User: The target is 8-oxo-dGTP diphosphatase from Pseudomonadota.

Target sequence: MSEAFCGAKAALFYQDRLLVYLRDDKAGLPFAACWDFPGGGREGQESPFACLQRETREEFGILLQPAQIIWQRSYPSWHQPGRLSFFMVGQLNAKQAQAIRFGEEGQCWDWMSAADYLAQPAAVPYLQQRLQDYLQSPAAARASAVLGR

Starting minibinder: MKKKKLTKEFRKKRFKKYYPYHKKELENILKNAKGNPEYYKKNRAMFKKAVLRVLKAFIKRVNE

Structure prediction before any mutation:
């Protein structure tokens, strides 16, 4: 398969809550004023994880490690038809959660449970679907069992 | 000196200003659906939600 990927996004959990941010309310910005996940467009020859790592450092000031990623899947890119994007799920530690420094892009950030994100009218619709795909996977069941749920 | 009233002429100006951006957003949704028919079939509700979100945002901007 010769299709290149063009971006990566992630559901990043600290305990049972997702790291989310509210996109700027600007004309010309796709999904303006929607709740979004960390991630963005590929730069150079980045791997999907390297792309996510760079974006998360830029947007939230935290440095992801590969071992924190517990699930991933490729999807048709929303923004570049014919290309792929990666959706990852990861687990943050307390040090990372306490070290978040929100960048200049976006209105604000927050923690939001998975259930709340799925019910949020202002959430990005394709990210709601991708999160639901993860939540229905064996990996999500394993993660819940580890936390004693 | 700027006077902001919600008039027919005000809405017409805002329609012209924001139409290209929201039109492009809807075109991208269409391209996604057309280029990925099995993905679209499995995710029709999500695509409908995306269209409605774009339309709602456009209506809001025309009327602000």
């Amino acid at each position: 398969m010769s299709e290149a990927f063009c971006g990566a996004k992630a559901a990043l959990f600290y305990q049972d809550r997702l790291l989310v941010y509210l996109r700027d309310d600007k004309a010309g910005l796709p999904f303006a004023a929607c709740w979004d996940f960390p991630g963005g467009g590929r730069e150079g020859q980045e791997s999907p994880f390297a792309c996510l790592q760079r974006e998360t450092r830029e947007e939230f000031g935290i440095l992801l490690q590969p071992a924190q990623i517990i699930w991933q899947r490729s999807y048709p890119s929303w923004h570049q038809p014919g290309r792929l994007s990666f959706f990852m799920v990861g687990q943050l530690n307390a040090k990372q959660a306490q070290a978040i420094r929100f960048g200049e892009e976006g209105q604000c950030w927050d923690w939001m449970s998975a259930a709340d994100y799925l019910a949020q009218p202002a959430a990005v619709p394709y990210l709601q679907q991708r999160l639901q795909d993860y939540l229905q996977s064996p990996a999500a069941a394993r993660a819940s069992a580890v936390l004693g749920r | 000196m700027k006077k902001k009233k919600l008039t027919k002429e005000f809405r017409k100006k805002r329609f012209k200003k924001y139409y290209p951006y929201h039109k492009k957003e809807l075109e991208n949704i269409l391209k996604n659906a057309k280029g990925n028919p099995e993905y679209y079939k499995k995710n029709r509700a999500m695509f409908k939600k995306a269209v409605l979100r774009v339309l709602k945002a456009f209506i809001k901007r025309v009327n602000e």

Advisor: All structures and binding outcomes here are computed, and none has been measured.

User: Does the N32Q+F47M variant bind less well than the starting design?

Advisor: Yes, far less well in the prediction. In the starting binder, Asn32 on helix 1 hydrogen-bonds to the backbone of target Ser77 and Trp78, and Phe47 on helix 2 lies against Trp78. The variant cannot be placed reliably, so its contacts are unknown.

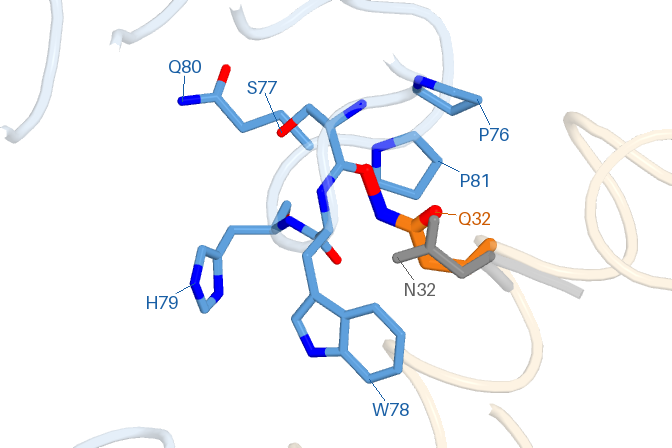
N32Q near target Ser77 and Trp78, with the old side chain gray, the new one orange and target residues blue. Here and below, any dashes link polar atoms that lie close in one sampled model; the discussion ignores those that don't recur across predictions.

User: Which way does affinity move with M46F+R53V?

Advisor: Sharply downward, as modelled. Binder Met46 touches target Trp78, Pro125 and Tyr126, while binder Arg53 meets target Phe31 and Cys34 and hydrogen-bonds to the Ala32 backbone. No dependable complex emerges; a rigid ring at 46 or a shorter reach at 53 could be responsible.

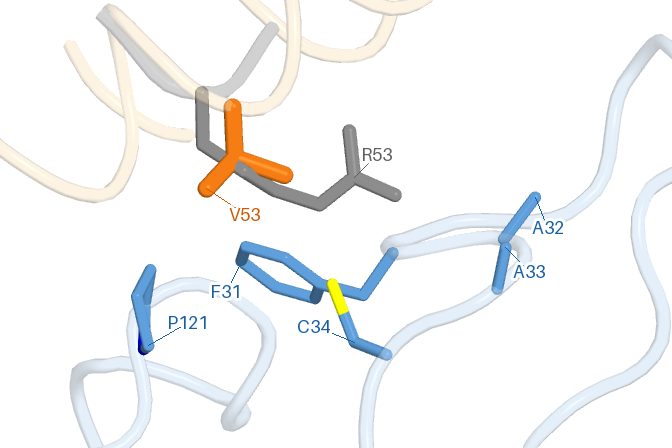
R53V near target Phe31, Ala32 and Cys34.

User: Does K31R+A50G bring stronger binding?

Advisor: No, predicted binding weakens greatly, and the binder's placement becomes uncertain. Beforehand, its Lys31 rests on target Pro81 and its Ala50 on target Trp78. Glycine may remove that packing and loosen helix 2, though its effect is not isolated.

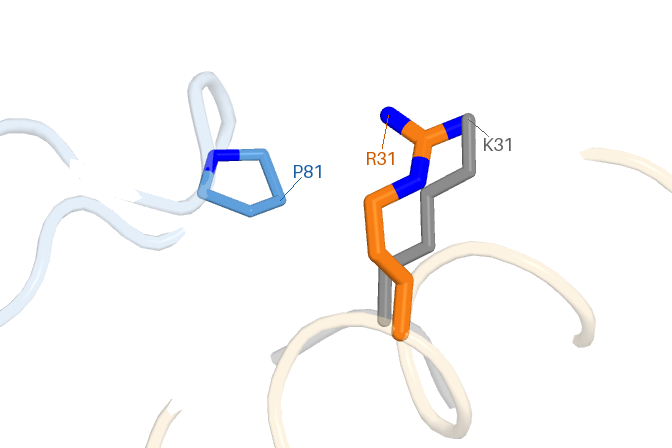
K31R near target Pro81, with the variant overlaid on the earlier design's pose.

User: Is K31I+N36S likely to harm binding?

Advisor: Yes, it is predicted to be very harmful. Binder Lys31 and loop residue Asn36 contact target Pro81 and Pro76, respectively. Without a trustworthy arrangement for the variant, the contacts cannot explain the loss.

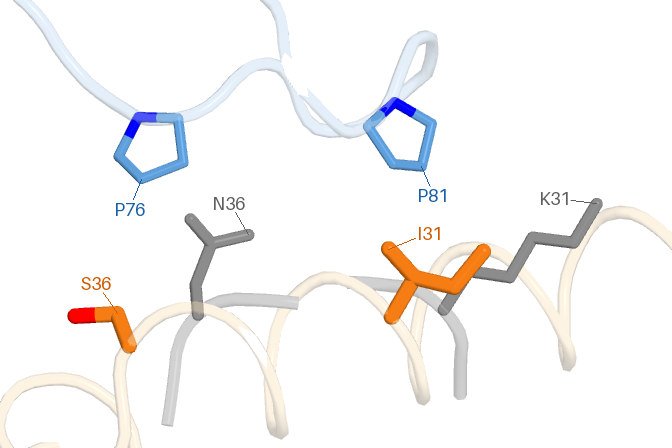
K31I+N36S near target Pro76 and Pro81.

User: Does the N32V variant bind less well than the running best?

Advisor: No, it is predicted to bind better and becomes the running best. Binder Val32 gives up asparagine's hydrogen bonds to the target backbone but still lies against target Trp78. A compact nonpolar group may suit that ring better, since burying an amide means stripping away its water.

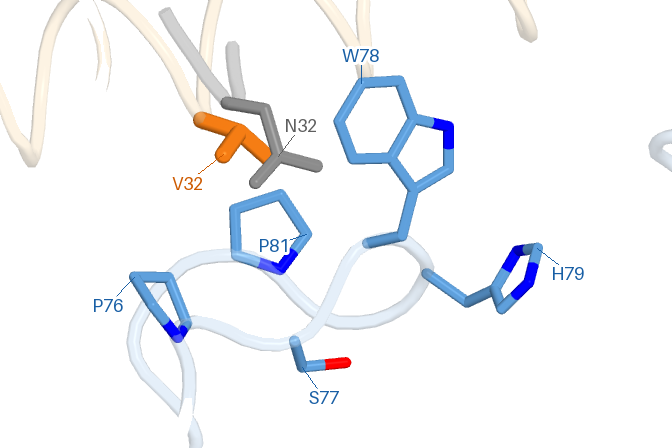
N32V near target Ser77, Trp78 and Pro81.

User: Where does affinity go with I29M+F47I?

Advisor: Far downward in the prediction. Binder Ile29 and Phe47 press on target Trp78 from different helices, and the variant has no clear docking position. Both replacements are hydrophobic, which suggests that shape matters here too.

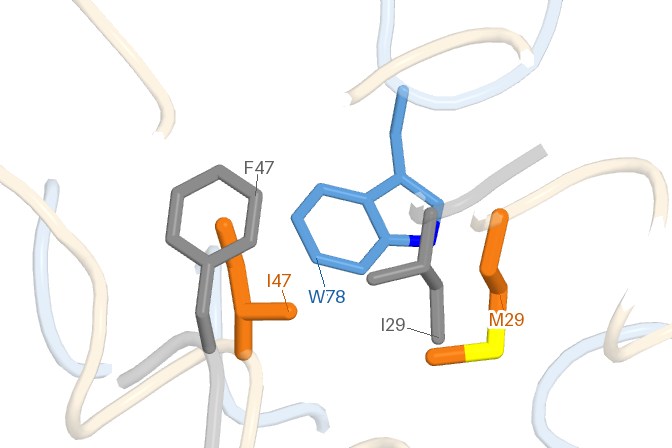
I29M+F47I around target Trp78.

User: Does L30D+N43E strengthen binding?

Advisor: No, computed binding is much weaker, with no reliable complex. In the running best, binder Leu30 has no lasting target contact, and binder Asn43 touches target Gln129. Aspartate might destabilize the binder's own fold, or the added negative charge might suit the target poorly.

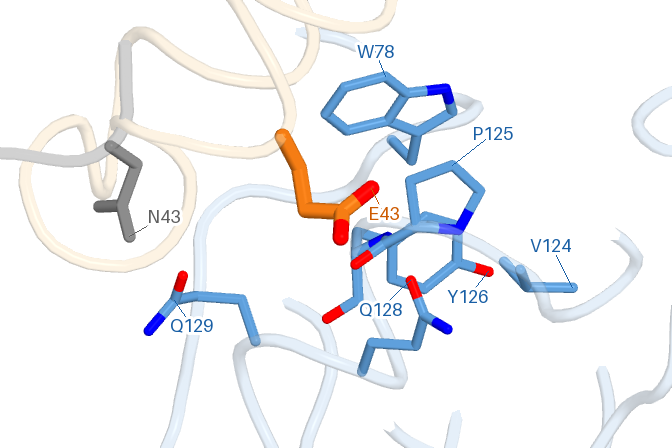
N43E near target Tyr126 and Gln129, with the variant overlaid on the earlier design's pose.

User: Is R61Y likely to be harmful?

Advisor: No, it is predicted to be neutral, and the running best keeps Arg61. Binder Tyr61 trades a salt bridge with target Asp25 for a hydrogen bond, and touches target Lys26 as well as Ala27. Binder Lys60 picks up a salt bridge to that aspartate, and binder Asn28 and Arg53 gain hydrogen bonds to the target backbone. Binder Tyr21 and Val32 lose packing, so the changes may cancel.

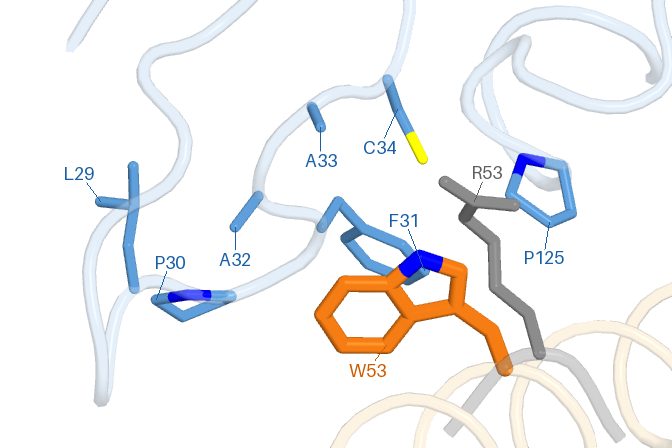
R53W, a separate substitution, near target Phe31, Cys34 and Pro125.

User: Does N28Y+R53W bind less well than the running best?

Advisor: Yes, far less well, as modelled. Binder Asn28 only grazes target Trp78, His79 and Pro81, while binder Arg53 leans on target Cys34. Either large ring might crowd the interface, but the variant's position is too uncertain to tell.

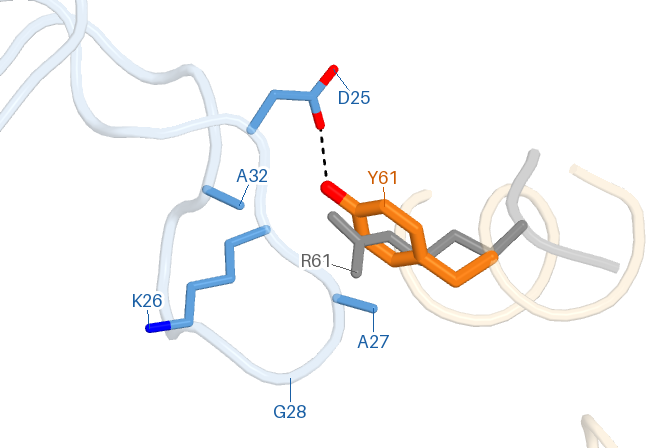
R61Y, from the preceding exchange, near target Asp25, Lys26 and Ala27.

User: Which direction does affinity take with N36F?

Advisor: Downward, by prediction. Binder Phe36 keeps asparagine's contact with target Pro76 and also reaches Gly82 and Leu84. The added contacts do not explain the decline; perhaps asparagine better suits the shape of the binder's loop.

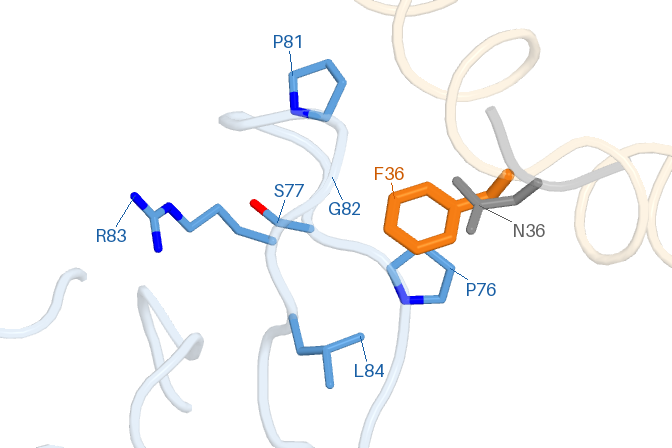
N36F near target Pro76, Gly82 and Leu84.

User: Does K31A+G35A bring stronger binding?

Advisor: Yes, stronger binding is predicted, and both substitutions join N32V in the running best. Binder Ala31 keeps lysine's contact with target Pro81, and binder Ala35 now meets that proline too, although binder Arg61 leaves target Ala27. Alanine favors helices, and its methyl group may fit neatly against proline, but neither substitution can take sole credit.

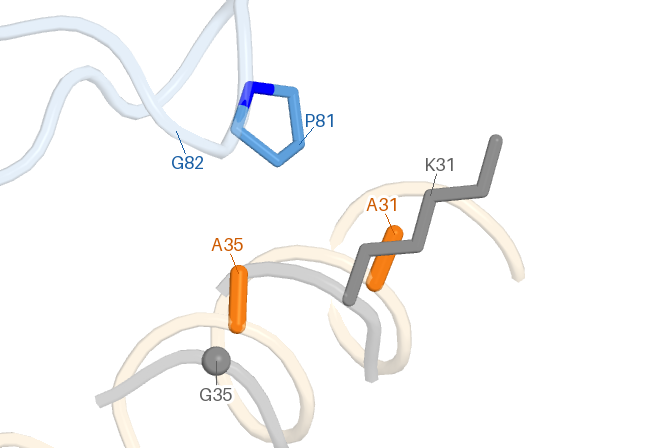
K31A+G35A near target Pro81 and Gly82.

User: Is N43R likely to hurt binding?

Advisor: No, the expected effect is neutral, so the binder keeps Asn43. That residue only brushes target Gln129, whereas arginine settles against it and forms a salt bridge with target Asp133. The cost of desolvating and ordering a long side chain may offset the gain.

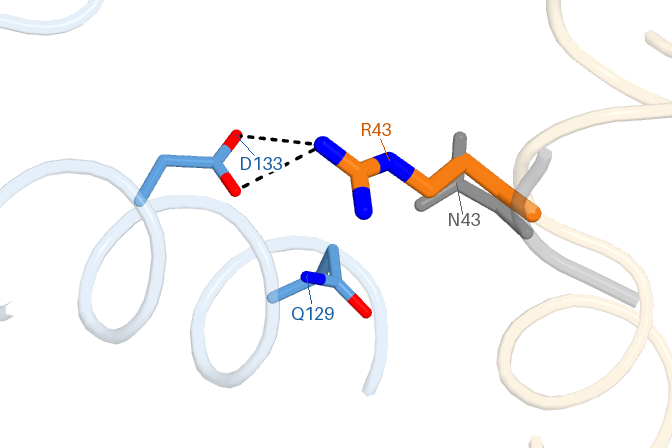
N43R near target Gln129 and Asp133.

User: Does the I29L+V32W variant bind less well?

Advisor: Yes, predicted binding is far poorer. Binder Ile29 and Val32 both sit against target Trp78, with the valine also touching target Pro81. The variant finds no convincing fit. Tryptophan may be too large for this space, though leucine's different branching could also matter.

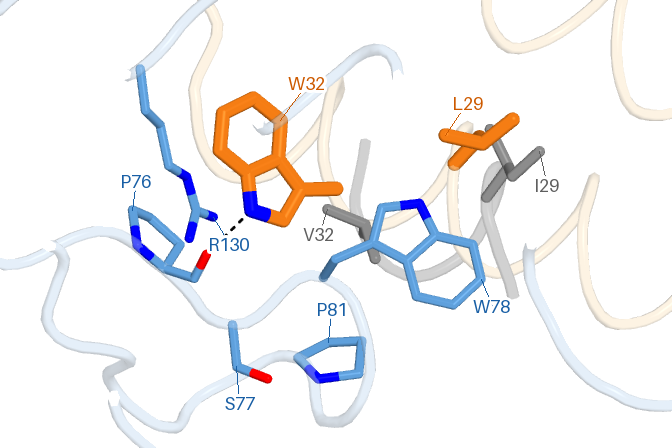
I29L+V32W near target Trp78 and Pro81.

User: Which way does affinity move with V32I+N43E?

Advisor: Downward, as computed. Binder Ile32 still meets target Trp78 but lacks valine's contact with Pro81. Binder Glu43 touches target Gln129 and brings a negative charge close to Asp133. Poorer packing, repulsion or both could account for this step.

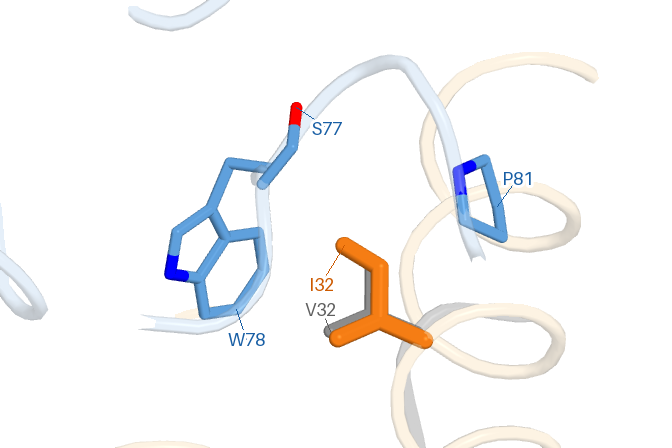
V32I near target Ser77, Trp78 and Pro81.

User: Does Y18E strengthen binding?

Advisor: No, modelled binding weakens greatly. Binder Tyr18 covers target Ala27, whereas glutamate makes no persistent contact. Binder Tyr21 also loses that alanine, and binder Glu25 loses its hydrogen bond to the target Phe31 backbone, though binder Asn28 gains contact with target Pro81. The ring probably helps seat this stretch of helix 1.

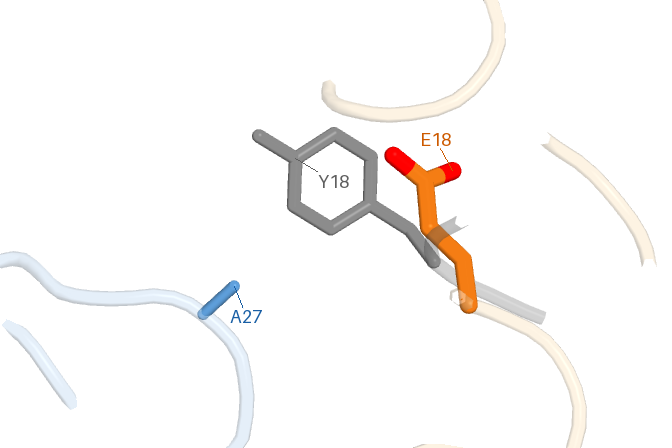
Y18E near target Ala27.

User: Is A50Y+R53L likely to be harmful?

Advisor: No, it is predicted to be beneficial, and both substitutions enter the running best. Where binder Ala50 touches only target Trp78, tyrosine spans Phe31, Trp78 and Pro125. Binder Leu53 retains target Cys34 and exchanges Phe31 for Pro125. Binder Tyr39 also gains packing and a hydrogen bond with target Trp78, and binder Arg61 returns to target Ala27. Together, the substitutions seem to cover this hydrophobic surface more fully.

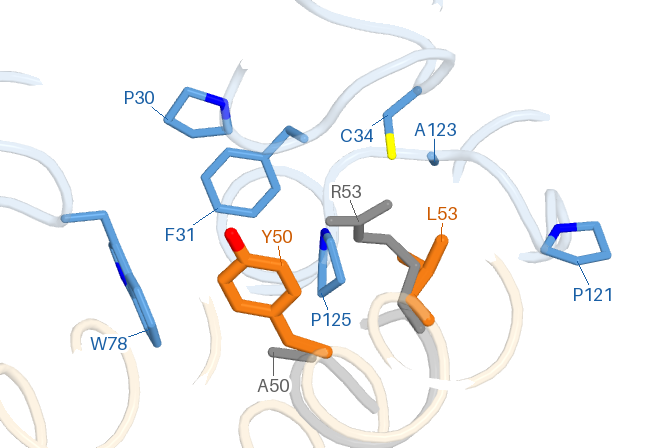
A50Y+R53L near target Phe31, Cys34, Trp78 and Pro125.

User: Does the E25Q+N28E variant bind less well than the running best?

Advisor: Yes, much less well in the prediction. At binder position 25, the hydrogen bond shifts from the backbone of target Phe31 to that of Leu29. Binder Glu28 loses asparagine's bond to the target Trp78 backbone. Binder Lys49 and Tyr50 also part from target Gln128 and Pro125, respectively, suggesting that the disturbance spreads to helix 2.

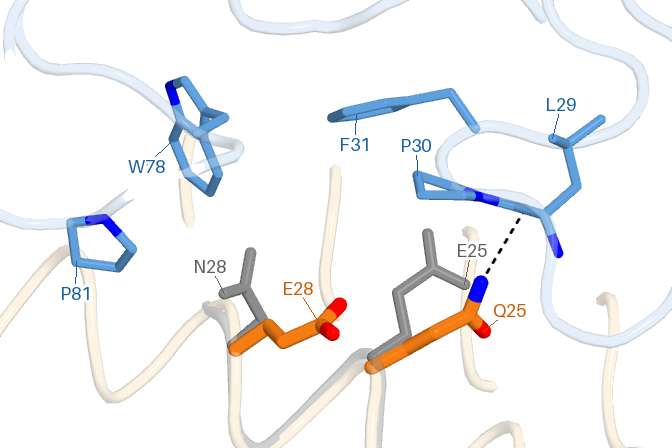
E25Q+N28E near target Leu29, Phe31 and Trp78.

User: Which design is best overall?

Advisor: The one carrying K31A+N32V+G35A+A50Y+R53L, which is predicted to bind far better than the start, with a confidently modelled interface.

Its sequence: MKKKKLTKEFRKKRFKKYYPYHKKELENILAVAKANPEYYKKNRAMFKKYVLLVLKAFIKRVNE

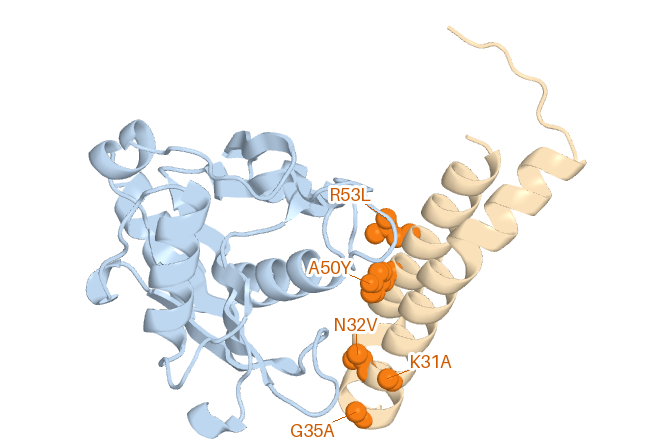
The final complex, with the target pale blue, the binder pale orange and side chains that differ from the start as orange spheres.

User: What does this target want from a binder?

Advisor: The predictions favor a fitted hydrophobic surround for target Trp78, supplied by binder Ile29, Val32, Tyr39, Met46, Phe47 and Tyr50. They favor small alanines at binder positions 31 and 35 against target Pro81, and aromatic Tyr50 paired with aliphatic Leu53 over target Phe31, Cys34 and Pro125. At the edges, they favor keeping binder Tyr18 on target Ala27, binder Asn36 in the loop, and binder Glu25 and Asn28 bonded to the target backbone. Binder position 43 tolerates arginine and 61 tolerates tyrosine, without gain.

They disfavor glutamate at binder position 18 and phenylalanine at 36. Paired substitutions also argue, less directly, against enlarging Val32, reshaping Ile29 or Phe47, and placing an acid near target Asp133. Extra contacts alone do not ensure better predicted binding.